The target is an acetyltransferase from the Terrabacteria group, or possibly one domain of it.

Target sequence: MSPQIVTTLEGLTPAQLGGFFEGWPTPPSPETLHRMLCGSYRIALAMENEQVVGFAQAISDGVLTAFIPSLEVRPEWRGQGLGSRLMDTLLDQLAHLYAVDLCCDDNLIPFYERLGMQRGNAMVRRNYARQSGAR

Starting minibinder: MKYTFIAKPDGDKVEITIILEDRKGKVSEATFTVPVEELAHPEKYLDNYFDILKKAFPSLSRENVLNALYVGMELGKKAAEEGKDLEEELQ

The predicted pose of the binder on its target:
Amino acid sequence: MSPQIVTTLEGLTPAQLGGFFEGWPTPPSPETLHRMLCGSYRIALAMENEQVVGFAQAISDGVLTAFIPSLEVRPEWRGQGLGSRLMDTLLDQLAHLYAVDLCCDDNLIPFYERLGMQRGNAMVRRNYARQSGAR
Amino acid sequence: MKYTFIAKPDGDKVEITIILEDRKGKVSEATFTVPVEELAHPEKYLDNYFDILKKAFPSLSRENVLNALYVGMELGKKAAEEGKDLEEELQ
Repeated sequence: MSPQIVTTLEGLTPAQLGGFFEGWPTPPSPETLHRMLCGSYRIALAMENEQVVGFAQAISDGVLTAFIPSLEVRPEWRGQGLGSRLMDTLLDQLAHLYAVDLCCDDNLIPFYERLGMQRGNAMVRRNYARQSGAR
Repeated sequence: MKYTFIAKPDGDKVEITIILEDRKGKVSEATFTVPVEELAHPEKYLDNYFDILKKAFPSLSRENVLNALYVGMELGKKAAEEGKDLEEELQ
């Protein structure tokens, strides 16, 4: 059965948010991810057996522009179209905004182009000591 | 995934090895040498070593290559300051 996608954080706890950020040397903890989602303008969560198995988040002024900092699918759920479903659900919630932007690696450009996004230019600044978002 | 970082000072340089074990148990590694003067500001020099890591860990995103380089270089900085080999494992 396919995971169900929801757009609310109601009842969500850090215990439901493990298994993300594969490949990050110092990833956000489930507690940090919970804080990130609570601070989001809009979210999409893929739920399976009371666990979050994928998520997408947007931050925004609610008026003109949103940025999408994260789209994550647990490794065991990849390759089943879940990323597209999460993005479709998230982008539908942002249809009233002029701009929705994100950054991605080159190999993901075709994925986002199929969702109707276009390549652009970005300026990126990273504070590498803060990769996990922890104190 | 599981990272191991190894830093071995050698005079005015530090040898840094980054070892990555993926979820399937495949182990890959990259080794590179950083002049100590670069370790004062590691964020400025990550790009010098990007291709080495990306070749060794082709499945890592650009961001995670840079994040791993930073962690390795910070360990290298500490190893140079302490004058001894250091190792750190992150999971």

All structures and outcomes here are predictions from a structural model, unverified by measurement.

The starting design is our first template, the best design so far, against which a mutation is judged. Its Glu63, in helix 3, forms a salt bridge with target Arg126. Is predicted binding impaired by Glu63Lys? Not at all; it is enhanced, and this variant becomes the template. The salt bridge is gone, but the lysine rests against both Arg126 and target Trp24. Laying its long chain beside an aromatic ring may be worth more than the charge pair.

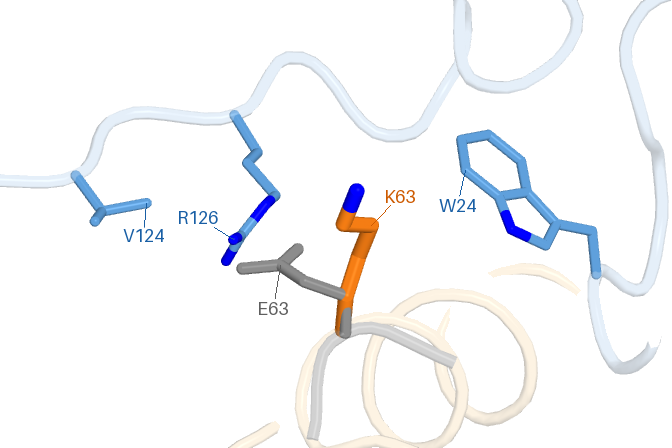
Glu63Lys with target Trp24, Val124 and Arg126; close-ups show the old side chain gray, the new one orange and target residues blue. Only one of the repeated predictions is pictured each time, with dashes for its possible hydrogen bonds; the text goes by what most predictions agree on, which may be fewer bonds.

Binder Phe5, in strand 1, only grazes target Pro25. Where does Phe5Glu stand relative to the template? Far behind in predicted binding, and the model cannot place it reliably on the target. The ring probably supports the binder's own fold, a job ill suited to a charged group.

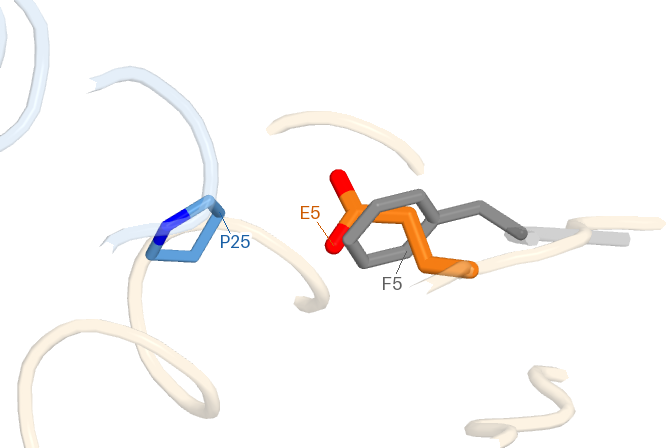
Phe5Glu, overlaid on the earlier pose, with target Pro25.

Binder Met73, in helix 3, has no lasting contact with the target. Is Met73Trp predicted to be an improvement? No, it is a step backward. Tryptophan makes no lasting contact either, so the interface offers no explanation; its bulk may disturb the binder itself.

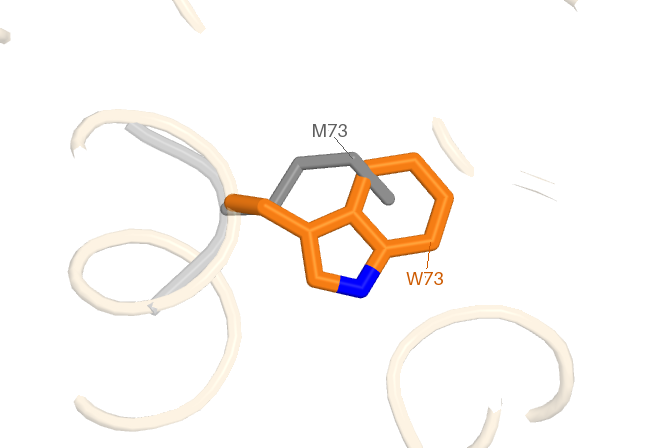
Met73Trp, with no target residue near enough to draw.

Binder Tyr70, on the same helix, lies against target Tyr128 and Ala129. Does Tyr70Leu impair binding? Yes, the predicted loss is large, and no dependable pose emerges. Leucine is hydrophobic but presumably cannot replace the ring's broad, flat surface.

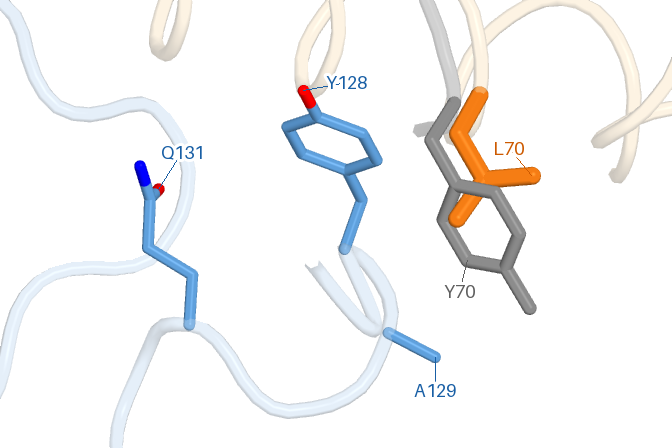
Tyr70Leu with target Tyr128, Ala129 and Gln131.

One turn earlier, binder Leu66 also leans on target Tyr128. After Leu66Gln, how well is the binder expected to bind? Probably about as well as before, so the template keeps leucine. Glutamine preserves the Tyr128 contact and hydrogen-bonds to target Arg126, perhaps offsetting the loss of hydrophobic character.

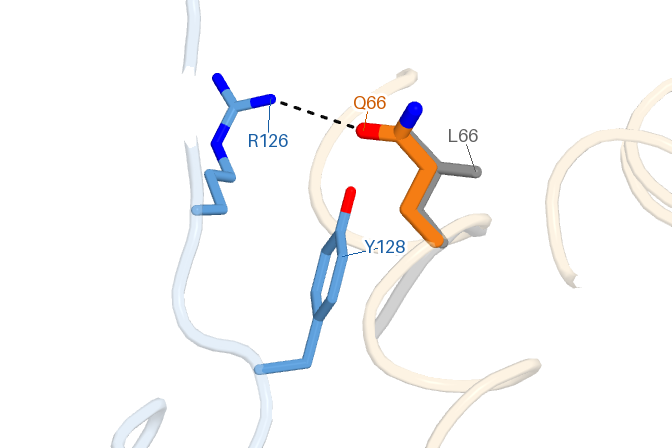
Leu66Gln with target Arg126 and Tyr128.

Binder Val71, in helix 3, brushes target Pro25, Thr26 and Gln131. In what direction, if any, would Val71Tyr move predicted binding? Downward. Tyrosine settles against Thr26 and new contacts appear elsewhere, but fitting the larger ring may strain the interface.

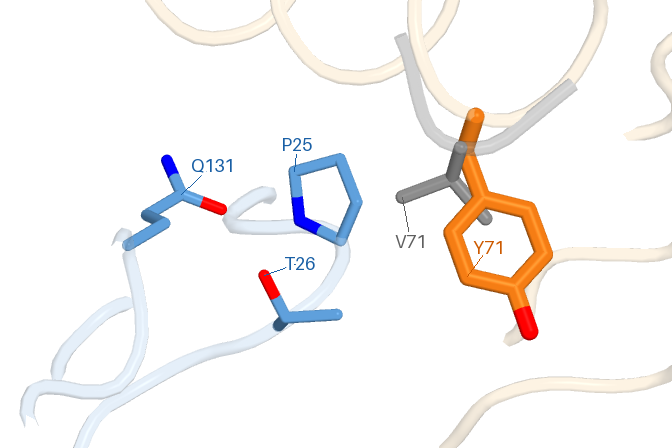
Val71Tyr with target Pro25, Thr26 and Gln131.

Binder Asn64, in helix 3, hydrogen-bonds to the backbone of target Gly23 and nestles against that residue and Trp24. Is predicted binding impaired by Asn64Arg? Yes. Arginine bonds to the backbone of target Glu22 instead and forms a salt bridge with target Glu72, while binder Leu60 loses touch with Gly23. The short amide seems to fit this loop more closely.

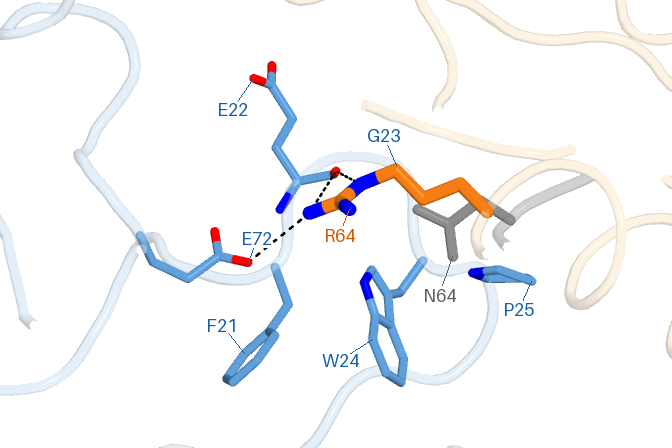
Asn64Arg with target Phe21, Glu22, Gly23, Trp24, Pro25 and Glu72.

Binder Ala68, also in helix 3, just reaches target Pro25. Where does Ala68Thr stand relative to the template? Ahead in predicted binding, and it becomes the new template. Threonine only skims target Gly23 and Pro25, but binder Val71 now sits firmly against Pro25. A little extra volume may help seat the helix.

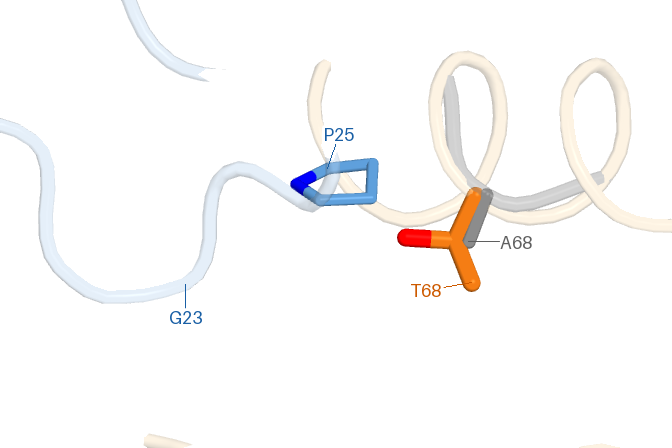
Ala68Thr with target Gly23 and Pro25.

Next door, binder Asn67 touches target Pro25 and Gln131, and its backbone hydrogen-bonds to the latter. Is Asn67Ala predicted to improve on the template? No, it falls behind. Alanine contacts Pro25 and target Tyr128 but gives up Gln131, which bonds to binder Asn64 instead. Asparagine probably spans the gap between the two target loops better.

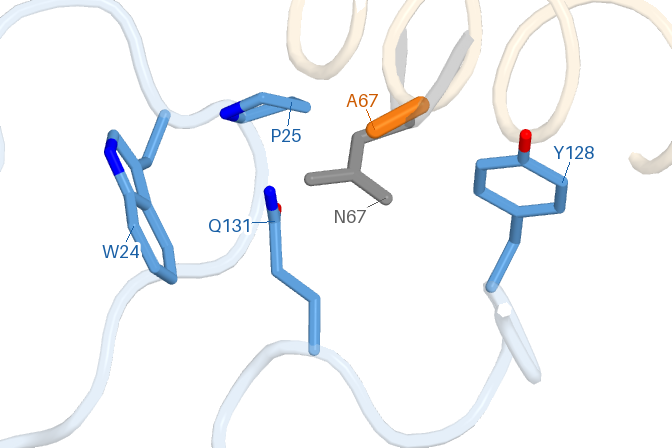
Asn67Ala with target Trp24, Pro25, Tyr128 and Gln131.

Binder Leu46, in helix 2, presses against target Tyr128. Does Leu46Ala impair binding? Yes, severely, according to the model. Alanine keeps no stable hold on the target, and its single methyl group likely leaves a hollow beside the tyrosine ring.

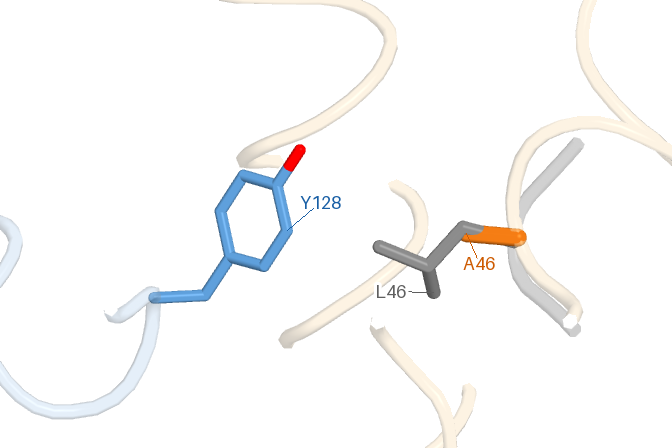
Leu46Ala with target Tyr128.

Return to binder Val71, now resting on target Pro25. After Val71Trp, how well is the binder expected to bind? Probably far less well than before. Yet tryptophan reaches target Pro25, Thr26, Ala129 and Gln131. Together with the tyrosine result, this suggests a cramped site where extra contacts come at the expense of fit.

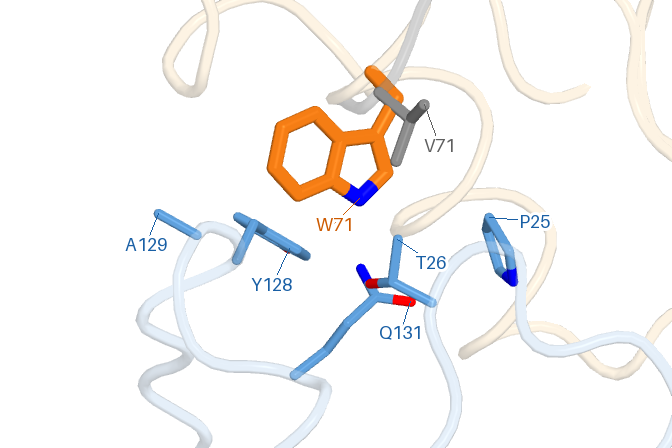
Val71Trp with target Pro25, Thr26, Tyr128, Ala129 and Gln131.

Binder Arg62, at the start of helix 3, hydrogen-bonds through its backbone to target Asp105. Which way, if any, would Arg62Thr move predicted binding? It stays about where it is, and the template keeps arginine. Threonine retains the backbone bond and adds one from its hydroxyl, so the shared backbone interaction may be what matters.

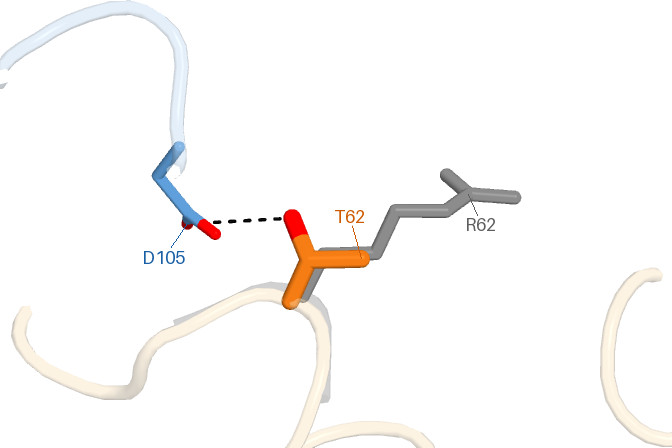
Arg62Thr with target Asp105.

Binder Ser61, in the preceding loop, makes only glancing contact with target Asp105. Is predicted binding impaired by Ser61Asp? Yes, it is. Two negative charges now lie close together and likely repel, and binder Lys63 loses its contact with target Arg126.

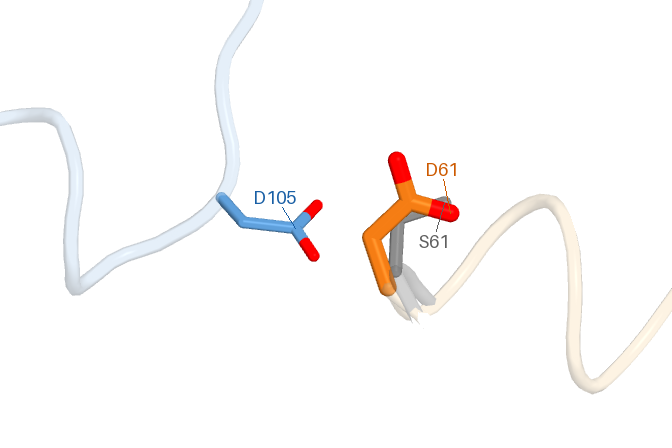
Ser61Asp with target Asp105.

Binder Glu43, in helix 2, lightly touches target Tyr128. Where does Glu43Lys stand relative to the template? Behind it in predicted binding. Lysine makes fuller contact with Tyr128, which does not explain the loss; a positive charge near target Arg126 might be responsible.

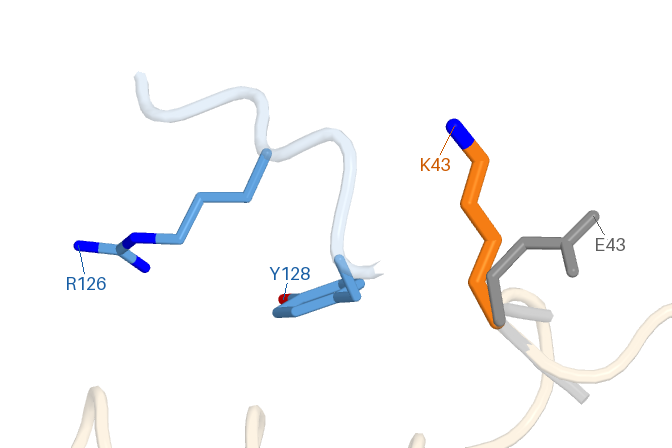
Glu43Lys with target Arg126 and Tyr128.

Consider again binder Phe5, at the fringe of target Pro25. Is Phe5Tyr predicted to be an improvement? No, it is a setback. The faint Pro25 contact is unchanged. With a hydroxyl costing something and glutamate costing much more, this position appears to prefer a wholly nonpolar side chain.

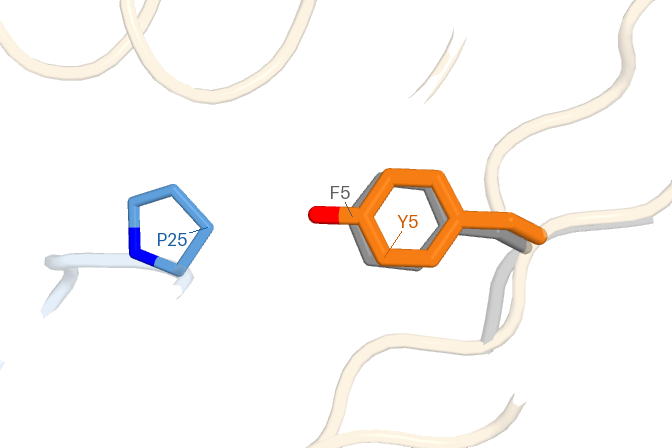
Phe5Tyr with target Pro25.

On the same strand, binder Tyr3 hydrogen-bonds to the backbone of target Gly23 and lies against Pro25. Does Tyr3Val impair binding? Yes, predicted binding drops sharply. Valine sustains neither interaction, presumably because it lacks both the hydroxyl and the ring's reach.

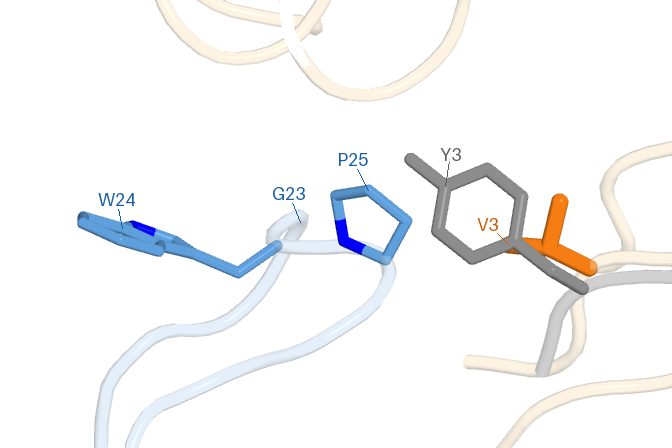
Tyr3Val with target Gly23, Trp24 and Pro25.

Binder Tyr70 still covers target Tyr128 and Ala129. After Tyr70Lys, how well is the binder expected to bind? Probably much less well, with its position on the target left uncertain. Neither leucine nor a long charged chain substitutes here, which points to a need for the aromatic ring.

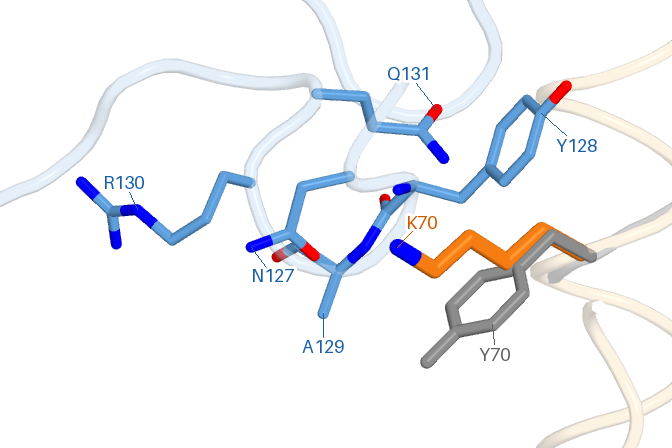
Tyr70Lys, overlaid on the earlier pose, with target Asn127, Tyr128, Ala129, Arg130 and Gln131.

Binder Leu60, in the loop before helix 3, sits against target Gly23. In what direction, if any, would Leu60Gln move predicted binding? Downward. Glutamine scarcely reaches Gly23, although binder Asn64 gains a hydrogen bond to target Trp24. A nonpolar side chain probably covers the glycine better.

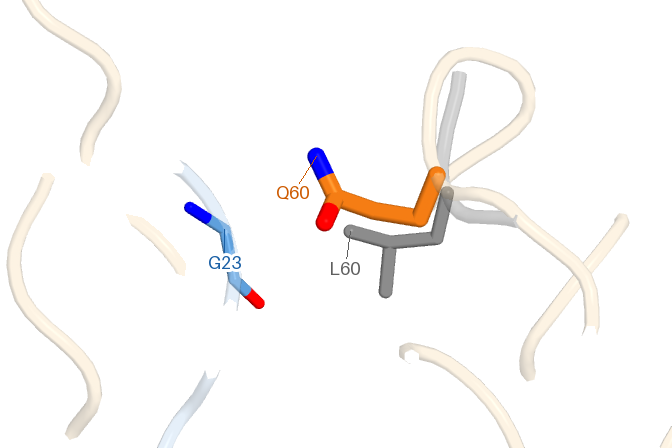
Leu60Gln with target Gly23.

The best design overall is therefore Glu63Lys/Ala68Thr, with a confidently modelled interface and far better predicted binding than the start.

Final sequence: MKYTFIAKPDGDKVEITIILEDRKGKVSEATFTVPVEELAHPEKYLDNYFDILKKAFPSLSRKNVLNTLYVGMELGKKAAEEGKDLEEELQ

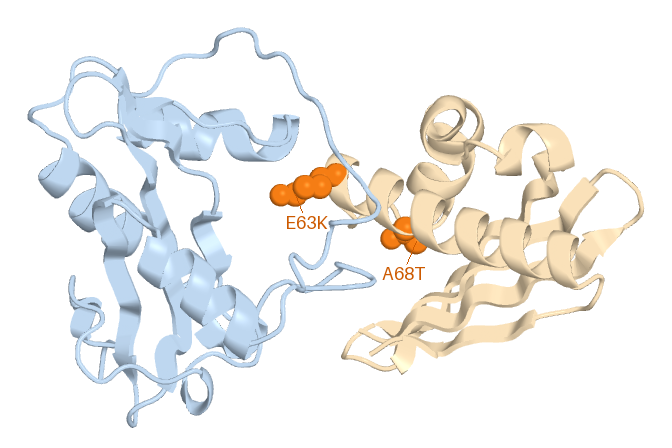
The final complex, with the target pale blue, the binder pale orange and the side chains changed from the start as orange spheres.

What, then, does this target want? The predictions favor a binder that grips two target loops, one around Gly23, Trp24 and Pro25, the other from Arg126 to Gln131. For the first, they favor binder Tyr3 and Asn64 bonding to the glycine's backbone, nonpolar Leu60 beside it, and compact Thr68 and Val71 near the proline. For the second, they favor aromatic Tyr70 and hydrophobic Leu46 against target Tyr128. Binder Lys63 and Asn67 each link the two loops, while positions 62 and 66 tolerate threonine and glutamine, respectively.

The predictions argue against shrinking binder Tyr3, Leu46 or Asn67, removing the ring at 70, adding polarity at 5 or 60, and putting bulky side chains at 64, 71 or 73. They also disfavor a negative charge at 61, beside target Asp105, and lysine at 43. Throughout, a close fit appears to count for more than an added contact or salt bridge.